# Recognition of endoribonuclease YbeY by a nanobody

The starting design was a nanobody (VHH) directed at YbeY, a bacterial endoribonuclease involved in ribosomal RNA maturation.

Target sequence: MPVVLQNRQRMVTIDRAWLRRTAEAVLSAARADNAELSLEVVSDQRMRALNRRYLSKDRATDVLAFPMMKRGQICFSRGEINLPPLLLGDVVISAPTARRQAAELGHGLREELRRLLVHGVLHLLGYDHERGPYDAALMARRERAILKTID

Starting design: QVQLQESGGGLVQAGGSLRLSCAASGGTSSLNAMAWFRQAPGKAREFAAGILLEEGTTDYEDSVKGRFTISRDNAKNTMYLQMNSLKPEDTAVYYCAATEALIPNPKRLAGLFSYWGKGTQVTVSS

The two are predicted to dock like this:
Amino acid sequence: MPVVLQNRQRMVTIDRAWLRRTAEAVLSAARADNAELSLEVVSDQRMRALNRRYLSKDRATDVLAFPMMKRGQICFSRGEINLPPLLLGDVVISAPTARRQAAELGHGLREELRRLLVHGVLHLLGYDHERGPYDAALMARRERAILKTID
Amino acid sequence: QVQLQESGGGLVQAGGSLRLSCAASGGTSSLNAMAWFRQAPGKAREFAAGILLEEGTTDYEDSVKGRFTISRDNAKNTMYLQMNSLKPEDTAVYYCAATEALIPNPKRLAGLFSYWGKGTQVTVSS
């Protein structure tokens, strides 16, 4: 199963089946559907706690992406390799922030969730819009292409 | 289906050189990146060197930087790994791998690579 989805908030109604299918479509459009994605939908309070604990950044934000870190998850027996499925990483979305941003930007919640999913998955693939103008343009171009593919 | 075939492995003394080749065939137009991974006995398969096919961007594992050079002949769909100043710790099976995944940098986990060669043994004696 390429997407493991957990909804940890009740402030915003989330269509879990749609969100799972959308995340799977994003992975397929990025040609990364041989990897597993952990997707978590959270409150602003939980987002702020995660951002503070793991990224040393201020306030709540709309999406966080935690690439698979070096966790030593692979165990070998002699002559065998027992590998877990590849976990691409974690994408965490604040549902209340997504709803507010959708309203501010003049589009629906589903469109905003699509955009945040693409943004998060591209970070897990190694895009980083904060490195400079070239990297930002590269990521933005890829985001637009994927959003068009899954629309 | 993309198929990858490695060649050029063998036995070499420490300080020596080898050149690995990886010939790609099949529907190669959708590939975004190619890479060499290596697996020493009892260890995880690890990235060694890689290249983005459109832009030509390369990257290397730190332990091989300055000693290994990845290159590509677009006309022949062949990727090369020039390995100089070889050390006993470079002993491993070297795998050619390719991915369609839309990564911006070739240095990535093996799980993002969908196509694999059968591997070629490199043994560096002291």
């Amino acid at each position: 199963m390429p997407v493991v989805l957990q909804n940890r908030q009740r402030m915003v109604t989330i269509d879990r089946a749609w969100l799972r299918r959308t995340a799977e479509a994003v992975l397929s459009a990025a040609r990364a559907d041989n990897a597993e994605l952990s997707l978590e939908v959270v409150s602003d309070q939980r987002m702020r706690a995660l951002n503070r604990r793991y990224l040393s950044k201020d306030r709540a934000t709309d999406v966080l992406a935690f690439p698979m870190m070096k966790r030593g998850q692979i165990c070998f027996s002699r002559g065998e390799i027992n590998l877990p499925p590849l976990l691409l990483g974690d994408v965490v979305i604040s549902a209340p922030t997504a709803r507010r941003q959708a309203a501010e930007l003049g589009h629906g919640l589903r469109e905003e969730l699509r955009r945040l999913l693409v943004h998060g998955v591209l970070h897990l693939l190694g895009y980083d819009h904060e490195r400079g103008p070239y990297d930002a343009a590269l990521m933005a171009r890829r985001e637009r292409a994927i959003l068009k593919t899954i629309d | 289906q993309v198929q990858l075939q490695e060649s050029g492995g063998g036995l070499v003394q420490a300080g020596g050189s080898l050149r690995l080749s990886c010939a790609a065939s099949g529907g190669t137009s959708s590939l975004n990146a190619m890479a060499w991974f290596r697996q020493a006995p009892g260890k995880a398969r690890e990235f060694a060197a890689g290249i983005l096919l459109e832009e030509g961007t390369t990257d290397y594992e730190d332990s091989v930087k300055g000693r290994f050079t990845i290159s590509r002949d677009n006309a022949k769909n062949t990727m090369y790994l020039q390995m100089n100043s070889l050390k006993p710790e470079d002993t491993a099976v070297y795998y050619c791998a390719a991915t369609e995944a839309l990564i911006p940098n070739p240095k990535r986990l093996a799980g993002l690579f969908s196509y694999w060669g059968k591997g070629t043994q490199v043994t560096v004696s002291s």

All structures and binding effects described here came from computational prediction, and none was measured in a laboratory. Residues are numbered sequentially along each chain rather than by an antibody scheme.

The nanobody met YbeY mainly through CDR3. Its L102 rested against target A30, R31 and R142, while the L102 backbone formed hydrogen bonds with target Y127 and the backbone of A30. Binder E100 lay against target R31, I103 against L125, P104 against G126 and Y127, and L112 against L86, L88 and L125. Further hydrogen bonds joined binder R108 to the target's L125 backbone, the S30 backbone in CDR1 to target R31, and E55 in CDR2 to target Y134.

Each trial made substitutions in the best nanobody so far, called the reference, and was judged against it.

## Trial 1: G111F

The G111F mutant was predicted to bind far less avidly than the reference. G111, in CDR3, had only grazed target N34 and L86, and with phenylalanine there the nanobody could not be placed reliably. The loop may have needed the small size or backbone freedom of glycine. The starting design remained the reference.

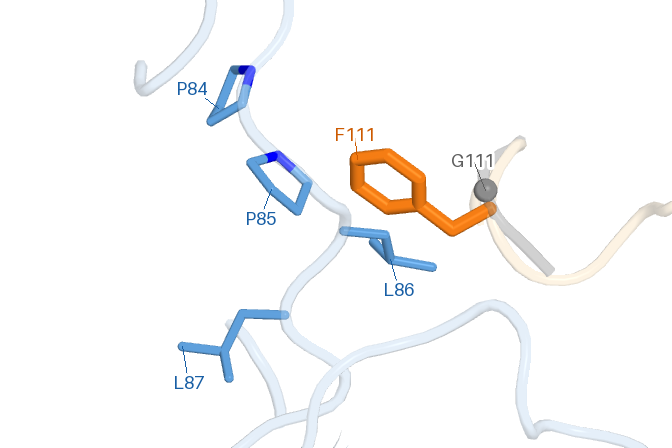
G111F laid onto the reference pose, with the old residue in gray, the new side chain in orange and target P84, P85, L86 and L87 in blue. Throughout, dashed lines are the polar contacts of just the one model drawn; the discussion ignores those that don't recur across predictions.

## Trial 2: I103G and R108N

With I103G and R108N applied, predicted binding was reduced, and the pair was dropped. In CDR3, I103 had leaned on target L125, and R108 had hydrogen-bonded to that leucine's backbone. No dependable pose emerged. Glycine removed a nonpolar side chain and asparagine shortened a polar one, so either could have loosened the hold on L125.

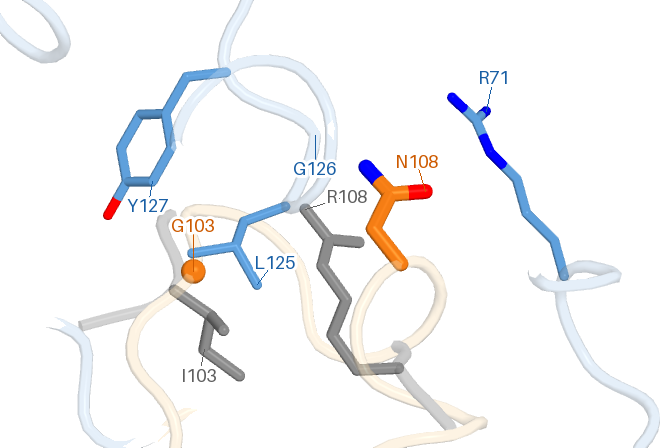
I103G and R108N beside target R71, L125, G126 and Y127.

## Trial 3: E55W

The essential point about E55W was that it greatly weakened the modelled interaction. The CDR2 glutamate had hydrogen-bonded to Y134 on a target helix, whereas the variant had no well-defined position. Tryptophan cannot accept a hydrogen bond as a carboxylate does, and its bulk may also have interfered. E55 was kept.

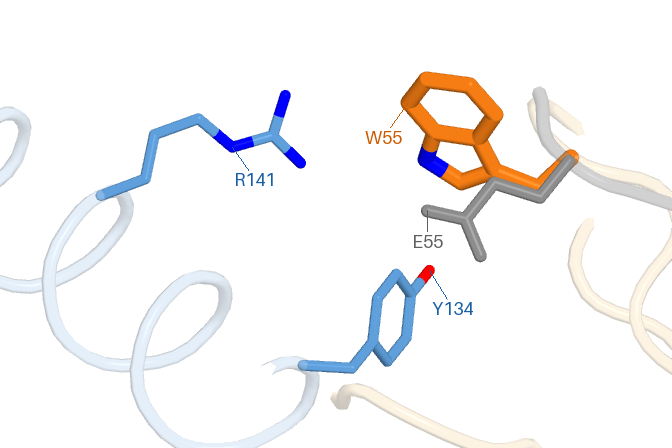
E55W with target Y134 and R141.

## Trial 4: P104F and R108V

What P104F and R108V did was sharply reduce computed binding, so neither was kept. Binder P104 had sat against the target loop at G126 and Y127, and R108 had bonded to the adjacent L125 backbone. The variant's placement was uncertain. Phenylalanine lacks the backbone constraint of proline, and valine has no side-chain donor, but their effects could not be separated.

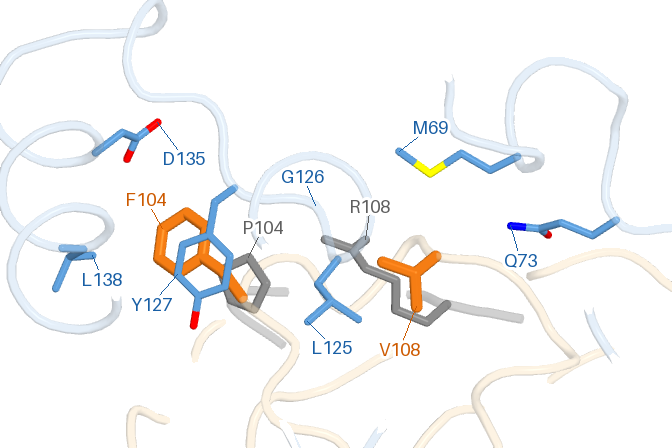
P104F and R108V among target residues including M69, L125, G126 and Y127.

## Trial 5: N32F

With N32F in place, predicted binding rose, and the variant became the reference. N32 in CDR1 had made no stable target contact, and the phenylalanine merely brushed target R142. The pose shifted, however, and binder R108 gained packing against target G126 and a hydrogen bond to its backbone. The benefit may therefore have come indirectly, through a better seating of CDR3.

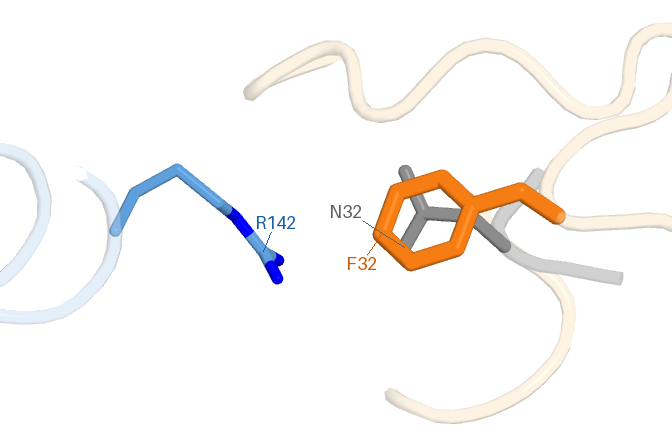
N32F next to target R142.

## Trial 6: I103P and R108P

The predicted consequence of I103P and R108P was severely weakened binding, and the reference stood. Binder I103 had lightly touched target L125 and Y127, while R108 had bonded to the backbones of L125 and G126. No credible pose was found. Proline restricts the main chain and donates no hydrogen bond, so the pair plausibly distorted CDR3 as well as removing the arginine's bonds.

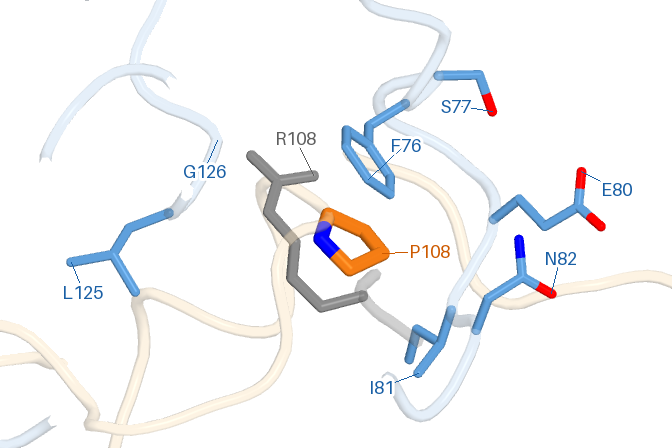
R108P with target residues including F76, I81, L125 and G126.

## Trial 7: T57I and R108Y

The mutant bearing T57I and R108Y was expected to bind far more avidly than the reference, and both substitutions were carried forward with N32F. Binder R108 had chiefly engaged the target backbone at L125 and G126. Y108 instead nestled against target M69, L86, L88 and L125 and hydrogen-bonded to the backbone of L124. Tyrosine suits such a site, offering a ring to the hydrophobic side chains and a hydroxyl to the main chain.

The pose shifted, bringing binder A101 onto target A32, I103 onto L125 and L109 onto M68. In CDR2, T57 had lacked a lasting contact and I57 only skimmed target Y134. The contacts suggested that tyrosine mattered more, although this trial did not isolate it.

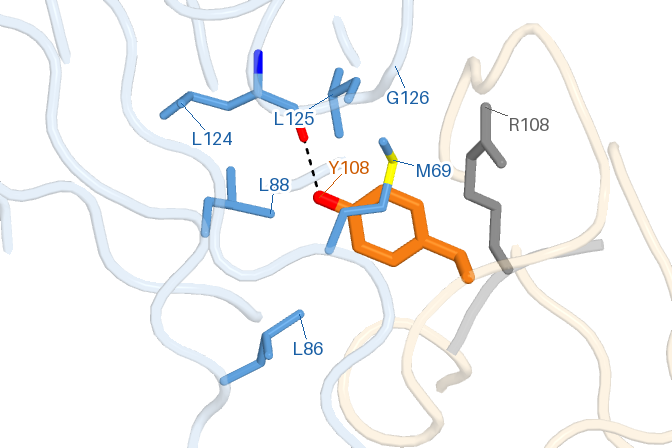
R108Y with target M69, L86, L88, L124, L125 and G126.

## Trial 8: F32N and P104A

Once F32N and P104A were applied, modelled binding was much reduced, and both were discarded. Binder residue 32 still brushed target R142, and A104 kept the proline's contacts while adding a main-chain hydrogen bond to target L125. Other gains included a salt bridge from binder E55 to target R142. Against these, binder L102 and I103 lost their packing with target R31 and L125, and S114 lost its hydrogen bond to target N34. Reversing N32F, relaxing the loop, or both could have been responsible.

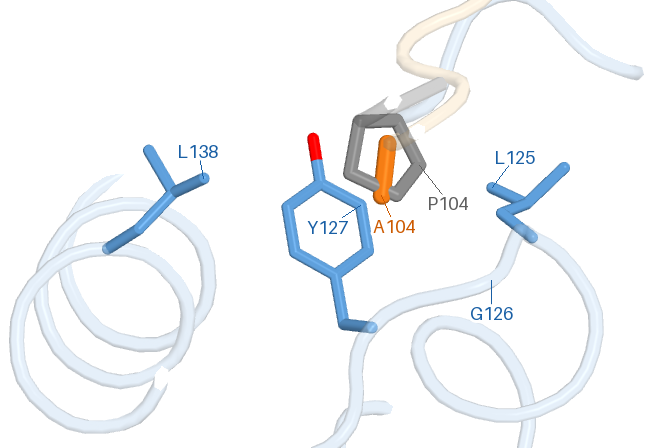
P104A beside target L125, G126, Y127 and L138.

## Trial 9: Y108V and S114V

The main finding for Y108V and S114V was a much weaker predicted interaction, which left the reference unchanged. Of the tyrosine's target partners, V108 reached only L125, and faintly. V114 exchanged the serine's hydrogen bond to target N34 for a glancing contact. The nanobody moved, and its A101 and L109 lost packing with target A32 and L86. Valine appeared too short at 108 and lacked a hydroxyl at 114.

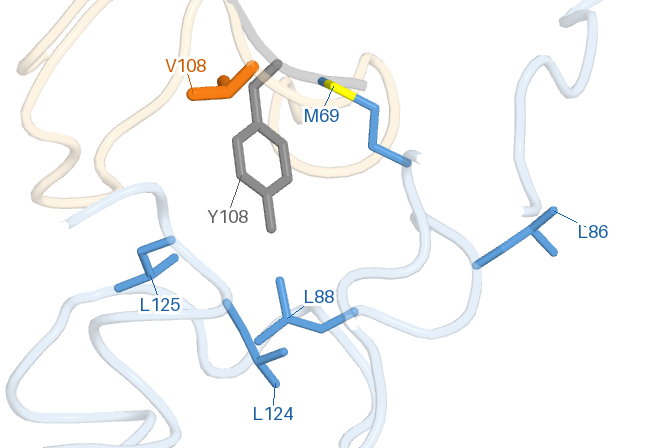
Y108V with target M69, L86, L88, L124 and L125.

## Trial 10: P104A and Y108K

In essence, P104A and Y108K cut computed binding steeply, and neither was adopted. Binder A104 again bonded to the target's L125 backbone, but K108 only grazed target M69. In the shifted pose, binder F32 packed against target R142, E55 formed a salt bridge with it, and R45 met target F76, while A101, L102 and I103 each lost packing. The peripheral gains apparently could not replace a well-seated CDR3.

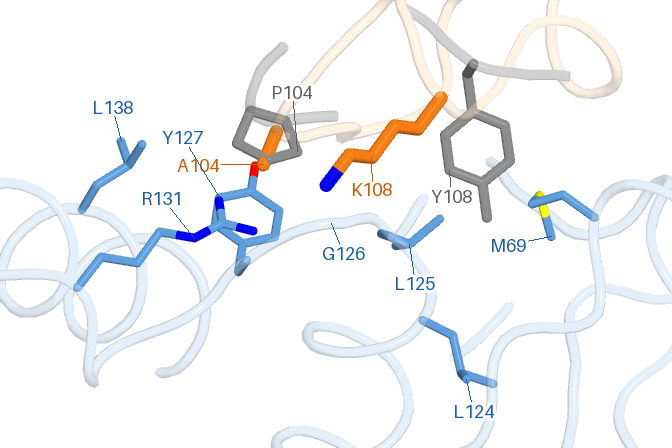
P104A and Y108K among target residues including M69, L124, L125 and Y127.

## Trial 11: Y108V and S114P

With Y108V and S114P in place, predicted binding fell a long way, and the reference was retained. Binder V108 again scarcely reached target L125, and P114 lay against target N34 without the serine's hydrogen bond. As the pose moved, binder I103 lost packing with target L125, and L109 with M68 and L86. Removal of the tyrosine, shared with trials 9 and 10, was a likely common cause.

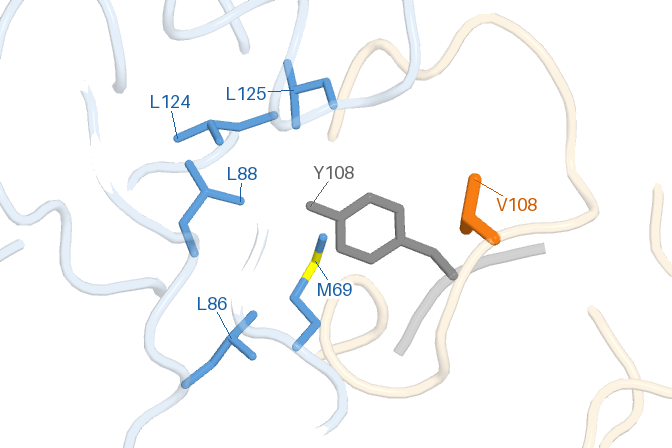
Y108V shown against target M69, L86, L88, L124 and L125.

## Trial 12: S30D and L102Y

The computed consequence of S30D and L102Y was far weaker binding, and the pair was set aside. Binder S30 had been in marginal contact with target R31, whereas L102 had fitted among target A30, R31 and R142 with its backbone hydrogen-bonded. The variant could not be positioned with confidence. Tyrosine may have been too large for that space, though the aspartate could also have contributed.

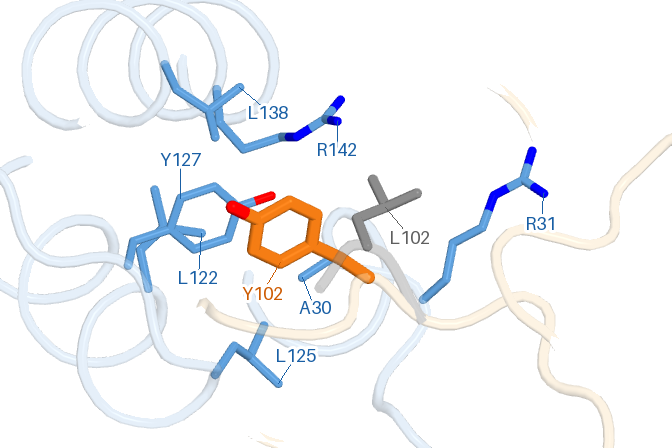
L102Y laid onto the reference pose, with target residues including A30, R31, Y127 and R142.

## Trial 13: I103S

The I103S mutant was predicted to bind much less avidly than the reference, so isoleucine stayed. It had rested on target L125, and serine gave no reliable pose. This single substitution suggested that a small polar group could not replace nonpolar bulk there, consistent with the paired substitutions of trials 2 and 6.

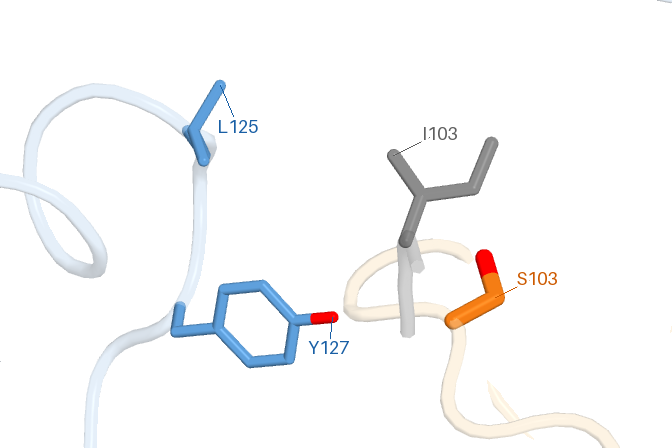
I103S beside target L125 and Y127.

## Trial 14: L102R and P104G

With L102R and P104G applied, expected binding was greatly reduced, and neither went forward. Binder L102 had lain among target A30, R31 and R142, and P104 against G126 and Y127, but the variant's pose was unresolved. Arginine would bring positive charge close to the target's own arginines, and glycine would slacken the loop. Either might explain the loss.

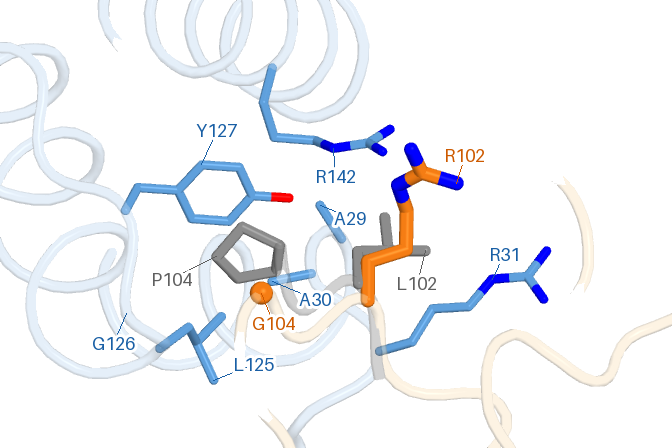
L102R and P104G laid onto the reference pose, with target residues including A30, R31, G126, Y127 and R142.

## Trial 15: Y108Q

The point to note about Y108Q was that it severely weakened the predicted interaction, and the tyrosine was kept. Glutamine hydrogen-bonded to the target backbone at L125 instead of L124, and the binder's G111 backbone gained a bond to target N34. However, the ring's packing against target M69, L86, L88 and L125 was gone. With position 108 isolated, the result implied that hydrogen bonding could not make up for that hydrophobic contact.

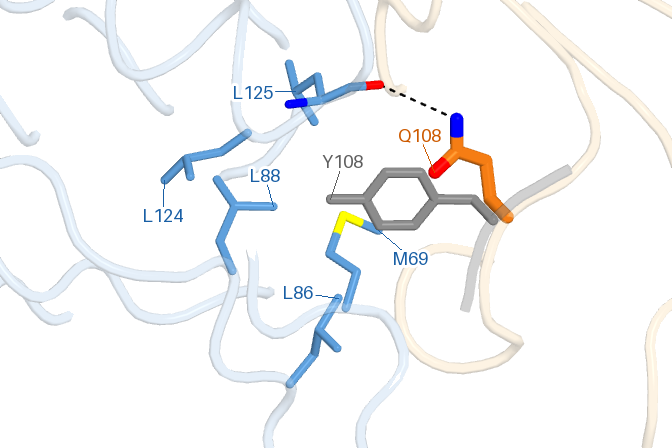
Y108Q with target M69, L86, L88, L124 and L125.

## Trial 16: L109D

What L109D did was reduce modelled binding, and the leucine was retained. This CDR3 residue had lain against target M68, M69 and L86, and aspartate kept only the contacts with M69 and L86. Holding a carboxylate against nonpolar side chains probably also carried a desolvation cost.

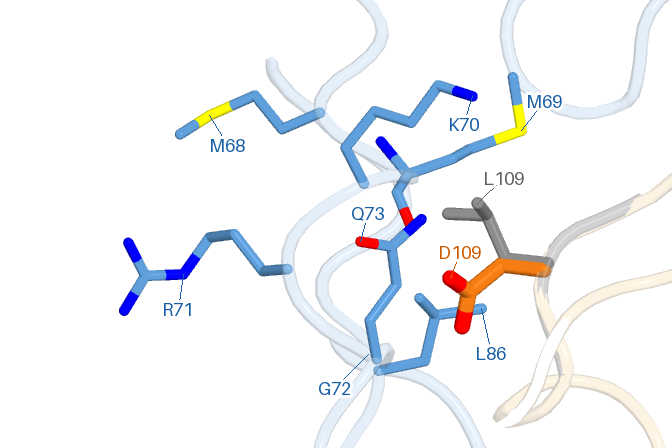
L109D with target residues including M68, M69 and L86.

## The final design

The best design was that of trial 7, carrying N32F, T57I and R108Y. It was predicted to bind far better than the start, and its interface was modelled with confidence.

Final sequence: QVQLQESGGGLVQAGGSLRLSCAASGGTSSLFAMAWFRQAPGKAREFAAGILLEEGITDYEDSVKGRFTISRDNAKNTMYLQMNSLKPEDTAVYYCAATEALIPNPKYLAGLFSYWGKGTQVTVSS

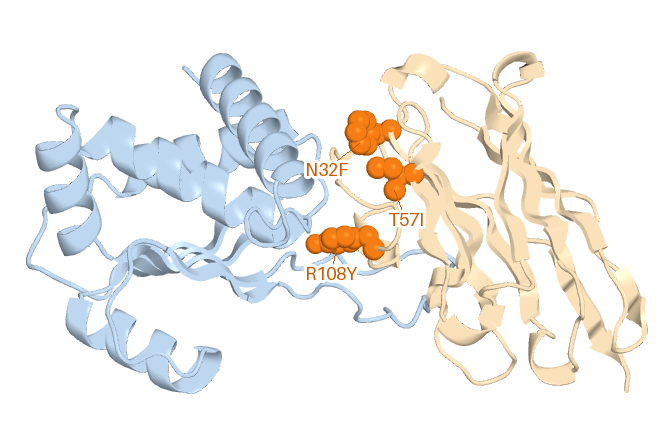
The final complex, with YbeY in pale blue, the nanobody in pale orange and the side chains introduced by N32F, T57I and R108Y as orange spheres.

## What YbeY asked of a binder

The predictions favored a largely hydrophobic CDR3 secured by hydrogen bonds involving the main chain. The clearest preference was for tyrosine at binder position 108, covering target M69, L86, L88 and L125 while bonding to the L124 backbone. Single substitutions also supported nonpolar side chains at binder positions 103 and 109, glycine at 111, phenylalanine at 32, and glutamate over tryptophan at 55. Support for binder L102, P104, S114 and I57 was less direct, because each changed only alongside another residue.

The predictions disfavored short or flexible polar replacements for binder Y108, serine at 103, negative charge at 109 and a bulky ring at 111. Every variant that altered binder L102 or P104 also fared poorly, and new peripheral contacts, even a salt bridge, did not rescue predicted binding when CDR3 lost its packing.